# Changes to a minibinder against the ribonuclease P protein of Prochlorococcus marinus

The surface this binder covers is rich in lysine and arginine, with a few aromatic side chains set among the positive charges. It spans helices, loops and strands of the target, the ribonuclease P protein component from Prochlorococcus marinus.

Target sequence: MVLPKGMRLKGYKSFDYIHKSAKRYKSDSMMLRVTKANERLIKSTIKNSKSNSCRCAISISNKVSKKAVIRNRLRRLLHNHLKKRLFQKDAFSNNWLLLSLSPKCLDKNTENLLEECDKLLIEAGFC

Starting binder, 87 residues: QSLLEFIESYTAGFEEEEEEPPEGYEEEYAEMLNELKNLAKRRGERKAKRAFRSLYSSLQKEIGDEMSDSFIAMLAANRLVDFLKSQ

The two are predicted to dock like this:
Amino acid sequence: MVLPKGMRLKGYKSFDYIHKSAKRYKSDSMMLRVTKANERLIKSTIKNSKSNSCRCAISISNKVSKKAVIRNRLRRLLHNHLKKRLFQKDAFSNNWLLLSLSPKCLDKNTENLLEECDKLLIEAGFC
Amino acid sequence: QSLLEFIESYTAGFEEEEEEPPEGYEEEYAEMLNELKNLAKRRGERKAKRAFRSLYSSLQKEIGDEMSDSFIAMLAANRLVDFLKSQ
């Protein structure tokens, strides 16, 4: 399942911006980066979605697994979770989020990963 | 191996690691590579390769446990543009 187009972080300039500028919330196996949206960084030719929606993306370190199928399963799990928490929610309006996973995530089951993600969202003030 | 070929070997997996590649990626990437080609001619291609390796290695140490290799390579390439402009 994919995020709605209005929730996707678009263009690699936006990824560089969030990496440089975001406030970071760290847990045992993940990091949540949050910054105020800077929609000027998204080219008008690709900005064809709601501009005041929360946008998010997920990155998973190659150190988690060499197998893309495993990383893609984790990405889909967390995309679905972020959609459930964030879709059409005013609390995250005008924010960009980047969630990243480190190797310790392999020691955790699905329930624990989702709980860990929720703790970071609460810490960032969004749940 | 040219600078562009060298960088492309690191970023080849970026689209594979995204379920849906960022919209506009191909256009932005082509523009960045063309800028790097011109800057590398003016500043020296070997200097540019060394700078890319240094940026990539530094980012790997900082965020290699968090981000994919191809994501890191894209960040390094983008920062290489800024570095070469500042020369």

At the outset, the binder's acidic first loop and helix 2 lie against the target's Lys10, Tyr12, Phe15 and Lys43. Helix 3 and the following loop reach target His19, Arg33 and the stretch from Ser59 to Lys63, while helix 4 covers the target from Tyr12 to Lys20.

All structures and outcomes here come from computation rather than measurement. Each design changes the template, meaning the best binder so far, and is compared with it.

## Design 1: Glu31→Leu

Glu31→Leu against the template: predicted binding is worse. The glutamate, in helix 2, forms a salt bridge with target Lys43. Leucine cannot pair with that charge, which may be why the binder no longer has a reliable placement.

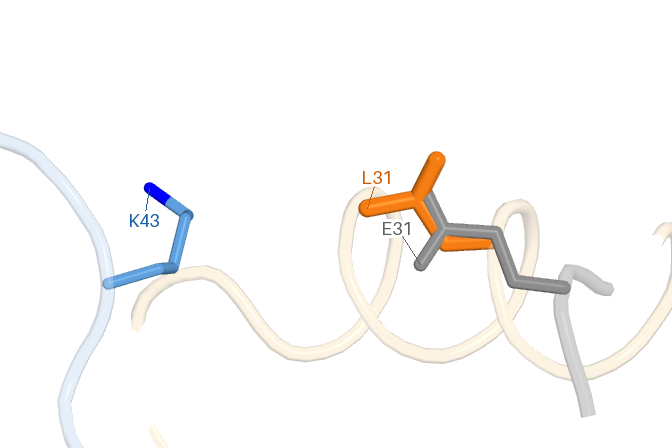
Glu31→Leu beside target Lys43, with the old side chain in gray, the new one in orange and the target in blue. These views use one predicted model apiece and draw its polar contacts as dashes; some don't hold up in repeat predictions, and the text doesn't count them.

## Design 2: Glu28→Pro

With Glu28→Pro, computed binding comes out weaker than for the template. Binder Glu28 shares hydrogen bonds with target Tyr12, involving the backbone of each, and also touches target Lys43. The variant's pose is uncertain. Proline removes the carboxylate and may distort helix 2, and either could account for the loss.

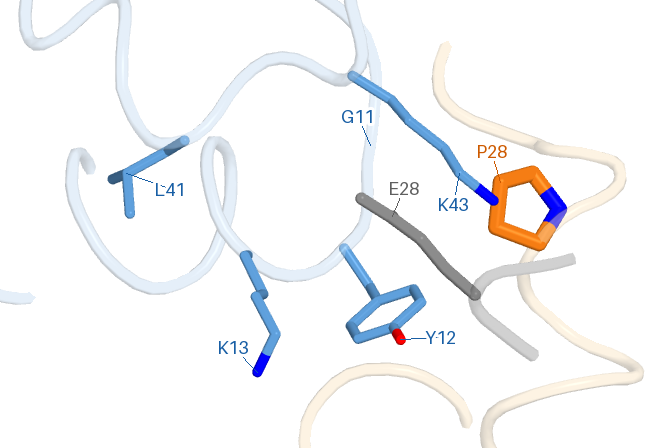
Glu28→Pro with target Gly11, Tyr12, Lys13 and Lys43.

## Design 3: Asp65→Leu + Arg79→Met

Annotation for Asp65→Leu + Arg79→Met: predicted to be affinity-neutral. In helix 3, a salt bridge to target Lys63 gives way to leucine resting against that lysine and target Pro103. In helix 4, methionine gives up arginine's bridge to target Asp16 but also removes a positive charge beside target Lys20. Gains and losses may cancel, and neither change is kept.

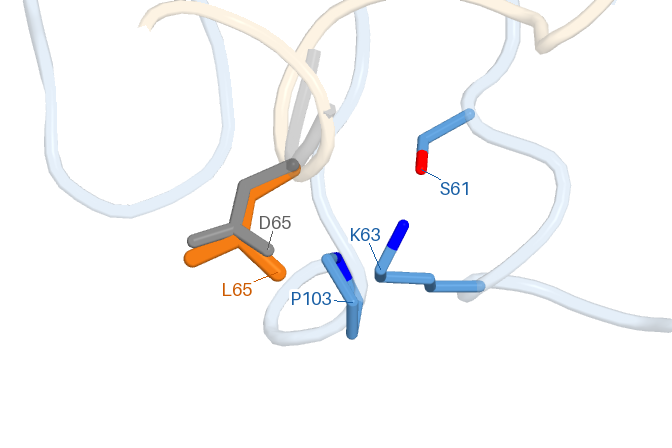
Asp65→Leu with target Ser61, Lys63 and Pro103.

## Design 4: Glu62→Asn

The change modeled here is Glu62→Asn, and it appears to leave binding about the same. This helix 3 glutamate only grazes target His19, and asparagine finds no lasting partner, so little seems to be at stake. The template stays.

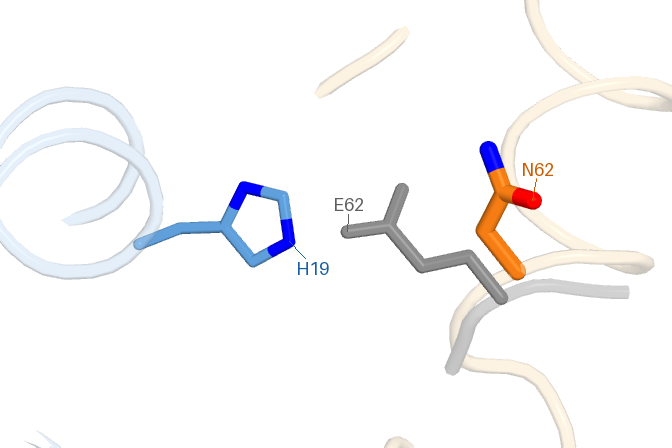
Glu62→Asn near target His19.

## Design 5: Glu20→Trp

By the model's reckoning, the Glu20→Trp variant binds about as well as the template. The loop glutamate hardly reaches target Arg8, whereas tryptophan lies against target Phe15, and binder Pro22 and Tyr25 gain contact with target Lys10. The contacts do not explain why this brings no benefit. The change is not kept.

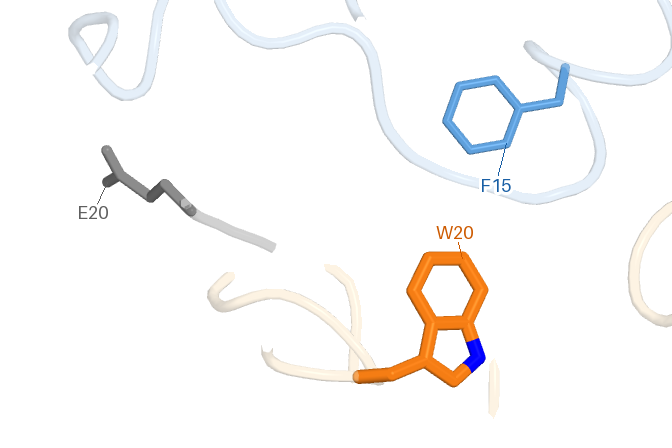
Glu20→Trp with target Phe15, the old binder overlaid on the new pose.

## Design 6: Glu19→Ile + Met67→Asn

Glu19→Ile + Met67→Asn against the template: predicted binding is worse. Binder Glu19 only brushes target Arg75, while binder Met67, in the loop before helix 4, sits against target Leu98 and Ser100. No dependable complex emerges for the variant. Losing methionine's nonpolar contact is a plausible cause, but neither change is tested alone.

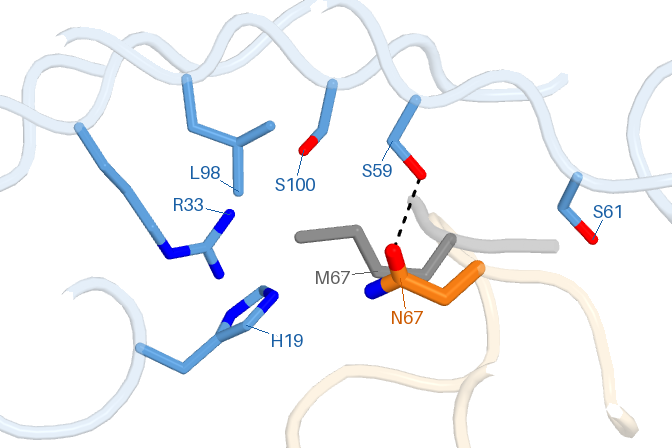
Met67→Asn with target His19, Arg33, Leu98 and Ser100.

## Design 7: Glu20→Tyr

With Glu20→Tyr, computed binding comes out about equal to the template's. In place of the glancing contact with target Arg8, tyrosine hydrogen-bonds to the backbone of target Tyr12. Contacts with target Lys43 and Leu98 lapse elsewhere, perhaps offsetting the gain. The template stays.

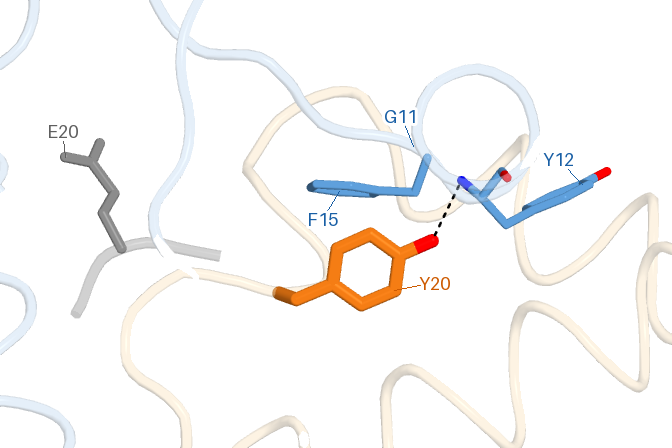
Glu20→Tyr with target Gly11, Tyr12 and Phe15, the old binder overlaid on the new pose.

## Design 8: Glu20→Gln + Glu28→Trp

Annotation for Glu20→Gln + Glu28→Trp: predicted to be affinity-reducing. The variant cannot be placed with confidence. Binder position 20 has tolerated larger substitutions, so suspicion falls on replacing Glu28, the hydrogen-bonding partner of target Tyr12, although this pair cannot separate the two effects.

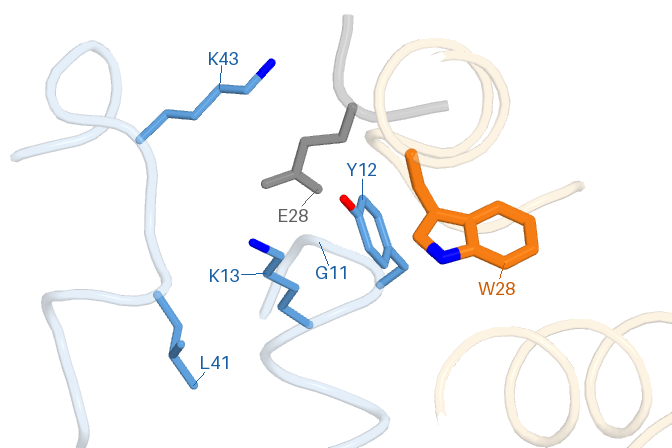
Glu28→Trp with target Tyr12, Lys13, Leu41 and Lys43.

## Design 9: Met74→Leu

The change modeled here is Met74→Leu, and it appears to enhance binding greatly. Both side chains reach from helix 4 to target Tyr12. Leucine is branched, less flexible and well suited to a helix, so it may give the ring a firmer seat.

Elsewhere, the binder's acidic loop gains contacts with target Tyr12, Arg71 and Arg75, while some packing against target His19, Asn62 and Leu98 is lost. These exchanges do not fully explain the size of the gain. This design becomes the template.

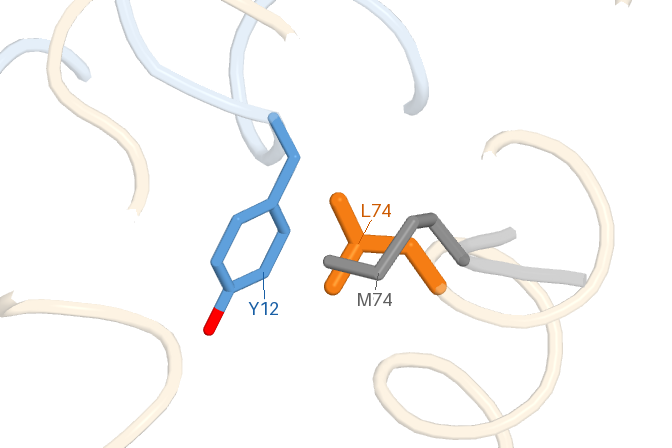
Met74→Leu beside target Tyr12.

## Design 10: Glu20→Asp

Glu20→Asp against the template: predicted binding is better. Aspartate keeps glutamate's contact with target Arg75, and neighboring binder Glu19 now forms salt bridges with target Arg71 and Arg75. The shorter side chain may let the loop present its charges more favorably, even though binder Glu18 loses a backbone hydrogen bond to target Arg71. The change joins Leu74 in the template.

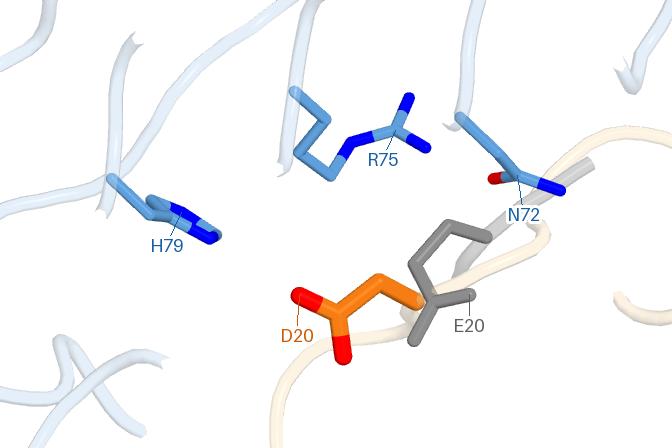
Glu20→Asp with target Asn72, Arg75 and His79.

## Design 11: Glu28→Leu

With Glu28→Leu, computed binding comes out far weaker than for the template. The glutamate lies along target Gly11, Tyr12 and Lys13, and without it no reliable pose is found. Leucine favors helices, so helix distortion alone is unlikely to explain this position's sensitivity. Loss of the side-chain hydrogen bond to the backbone of target Tyr12 fits better.

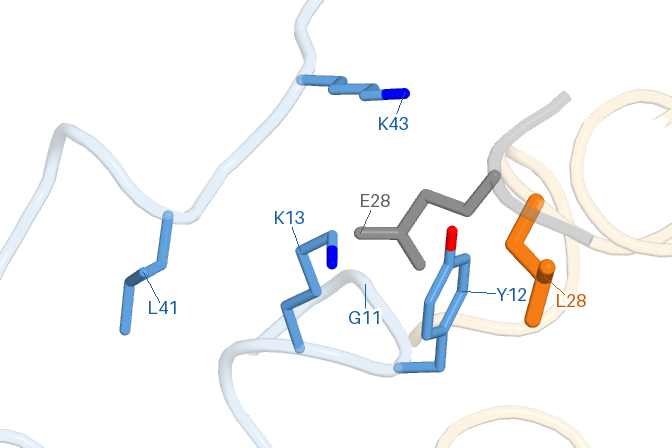
Glu28→Leu with target Gly11, Tyr12, Lys13 and Lys43.

## Design 12: Glu23→Ser + Glu28→Pro

Annotation for Glu23→Ser + Glu28→Pro: predicted to be strongly affinity-reducing. In the template, Glu23 bridges to target Arg8 and Lys10 and bonds backbone to backbone with target Gly11. Serine holds none of these. Proline retains a hydrogen bond through its own backbone to target Tyr12 but loses glutamate's other contacts. The acidic loop also loses its links from positions 19 and 20 to target Arg71 and Arg75. Both changes may contribute.

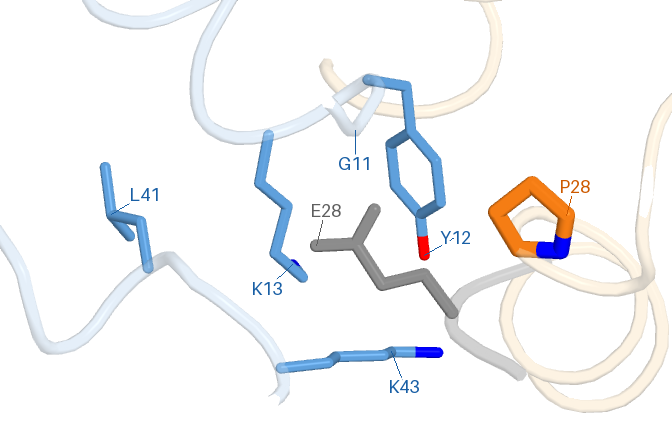
Glu28→Pro with target Gly11, Tyr12, Lys13 and Leu41.

## Design 13: Asn78→Arg

The change modeled here is Asn78→Arg, and it appears to impair binding severely. This helix 4 asparagine touches target Tyr12 and hydrogen-bonds to target Asp16. Arginine could in principle pair with the aspartate, yet the binder's placement becomes uncertain. A long, positive side chain may fit poorly here, close to target Lys13.

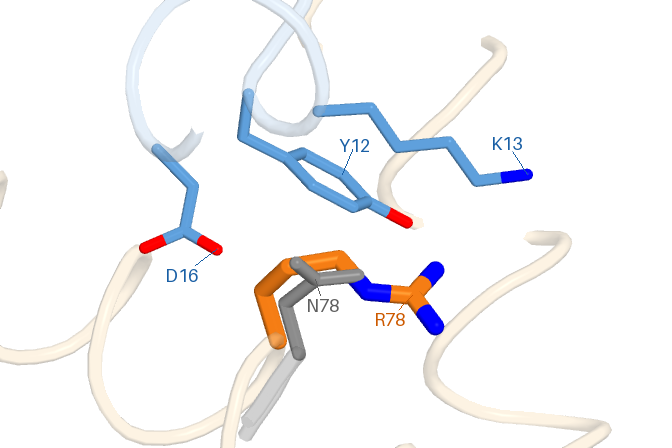
Asn78→Arg with target Tyr12, Lys13 and Asp16.

## Design 14: Glu23→Leu

By the model's reckoning, the Glu23→Leu variant is a far weaker binder than the template. The salt bridges to target Arg8 and Lys10 and the backbone bond to target Gly11 disappear, and leucine finds no stable partner. The binder shifts: its Tyr25 meets target Lys10, Lys43 and Ile46, while its Glu19 parts from target Arg71 and Arg75. This suggests that the acid at position 23 anchors the loop.

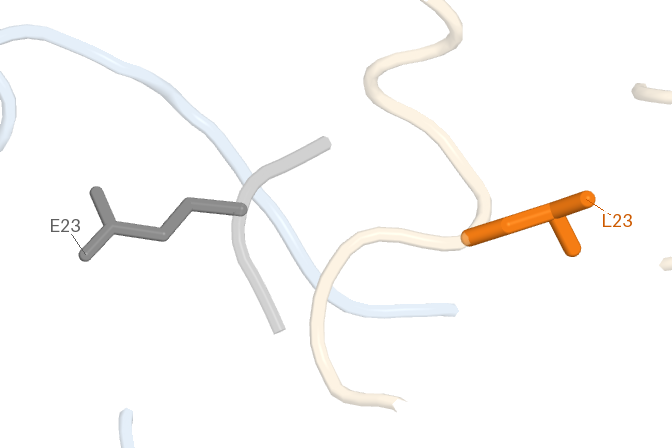
Glu23→Leu with the old binder overlaid on the new pose and no target residue near enough to draw.

## Design 15: Glu31→Trp + Ile63→Val

Glu31→Trp + Ile63→Val against the template: predicted binding is far worse. The first change removes the acid paired with target Lys43, and the second shortens a helix 3 side chain that leans on target His19. There is no trustworthy pose to inspect. The result agrees with Glu31→Leu, though valine may share the responsibility.

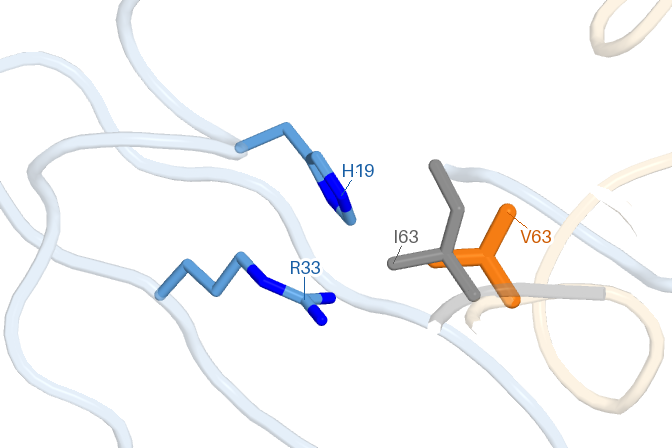
Ile63→Val with target His19 and Arg33.

## Design 16: Leu75→Arg

With Leu75→Arg, computed binding comes out far weaker than for the template. Leucine, in helix 4, rests against target Tyr12 and Asp16. Arginine gains a salt bridge to that aspartate and a hydrogen bond to target His19, but leaves the tyrosine, and the acidic loop exchanges partners. The new polar bonds probably fail to repay the lost nonpolar contact and the cost of confining a charge.

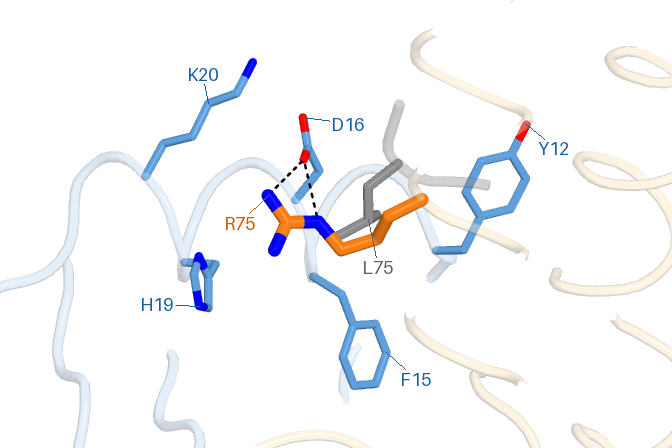
Leu75→Arg with target Tyr12, Phe15, Asp16, His19 and Lys20.

## Design 17: Thr11→Val + Glu18→Gly

Annotation for Thr11→Val + Glu18→Gly: predicted to be affinity-enhancing. Binder position 11, in helix 1, has no persistent target contact before or after. Nor does the loop's Glu18, but the glycine replacing it makes a backbone hydrogen bond to target Arg71. Binder Asp20 takes over the salt bridges to target Arg71 and Arg75 from binder Glu19, which now meets target Asn62.

Glycine's flexibility may permit this rearrangement, and valine may act within the binder's fold, but their effects are not separated. Both enter the template.

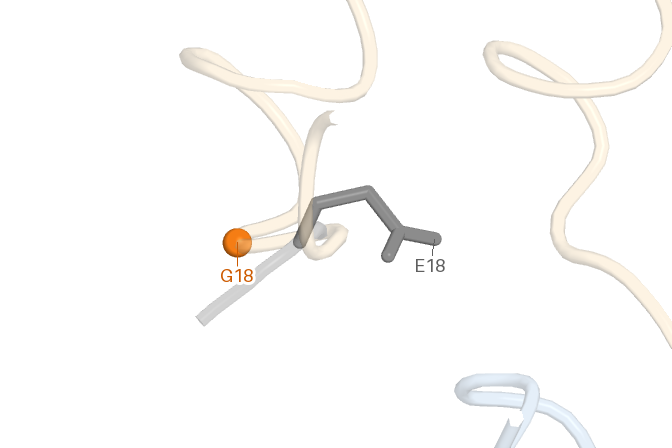
Glu18→Gly with the old binder overlaid on the new pose and no target residue near enough to draw.

## Design 18: Glu28→Tyr

The change modeled here is Glu28→Tyr, and it appears to impair binding severely. The new ring touches target Gly11 and Tyr12, but the hydrogen bonds with the latter are gone, as are binder Asp20's salt bridges. Added bulk seems a poor substitute for glutamate's hydrogen bonding.

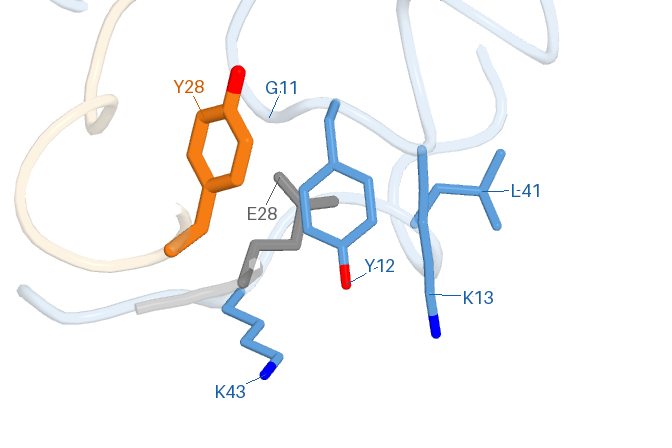
Glu28→Tyr with target Gly11, Tyr12, Lys13 and Lys43.

## Design 19: Gly64→Trp + Met67→Leu

By the model's reckoning, the Gly64→Trp + Met67→Leu variant is a far weaker binder than the template. Both positions keep their backbone hydrogen bonds to target Lys63, tryptophan adds contact with that lysine, and leucine touches target His19 as methionine does. However, binder Gln60 and Glu66 lose their hydrogen bonds to target Lys63 and Ser100, respectively. The end of helix 3 may be strained, though the contacts do not reveal which change is responsible.

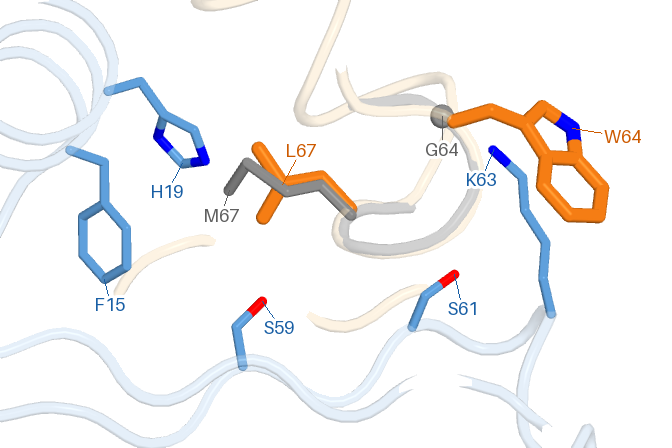
Gly64→Trp + Met67→Leu with target Phe15, His19, Ser59, Ser61 and Lys63.

## The final template

The best binder is design 17, carrying Thr11→Val + Glu18→Gly + Glu20→Asp + Met74→Leu. It is predicted to bind far better than the starting binder, and its interface is modeled with confidence.

Final sequence: QSLLEFIESYVAGFEEEGEDPPEGYEEEYAEMLNELKNLAKRRGERKAKRAFRSLYSSLQKEIGDEMSDSFIALLAANRLVDFLKSQ

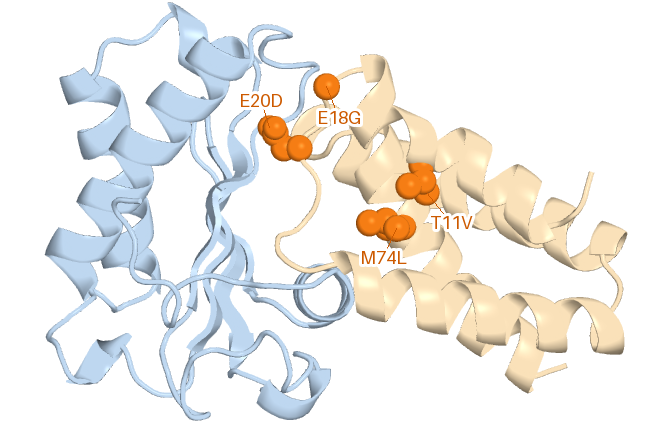
The whole final complex, with the target in pale blue, the binder in pale orange and the side chains that differ from the start as orange spheres.

## What this target wants from a binder

The predictions favor a close fit around target Tyr12. On the binder, that means leucines at 74 and 75 against the tyrosine, glutamate at 28 to bond with its backbone, and a compact, polar asparagine at 78 that also reaches target Asp16.

Around this center, they favor acids facing the target's positive charges: binder Glu23 by target Arg8 and Lys10, binder Glu31 by target Lys43, and binder Asp20 by target Arg71 and Arg75. Glycine at binder position 18 is favored in combination with valine at 11.

The predictions argue against replacing the binder's acids at 23, 28 or 31 with nonpolar side chains, and against arginine at 75 or 78, even with target Asp16 nearby. Binder Gly64 and Met67 seem best retained, although that evidence comes only from paired changes. Extra contacts alone are a poor guide, since aromatic rings at binder position 20 add them without improving predicted binding.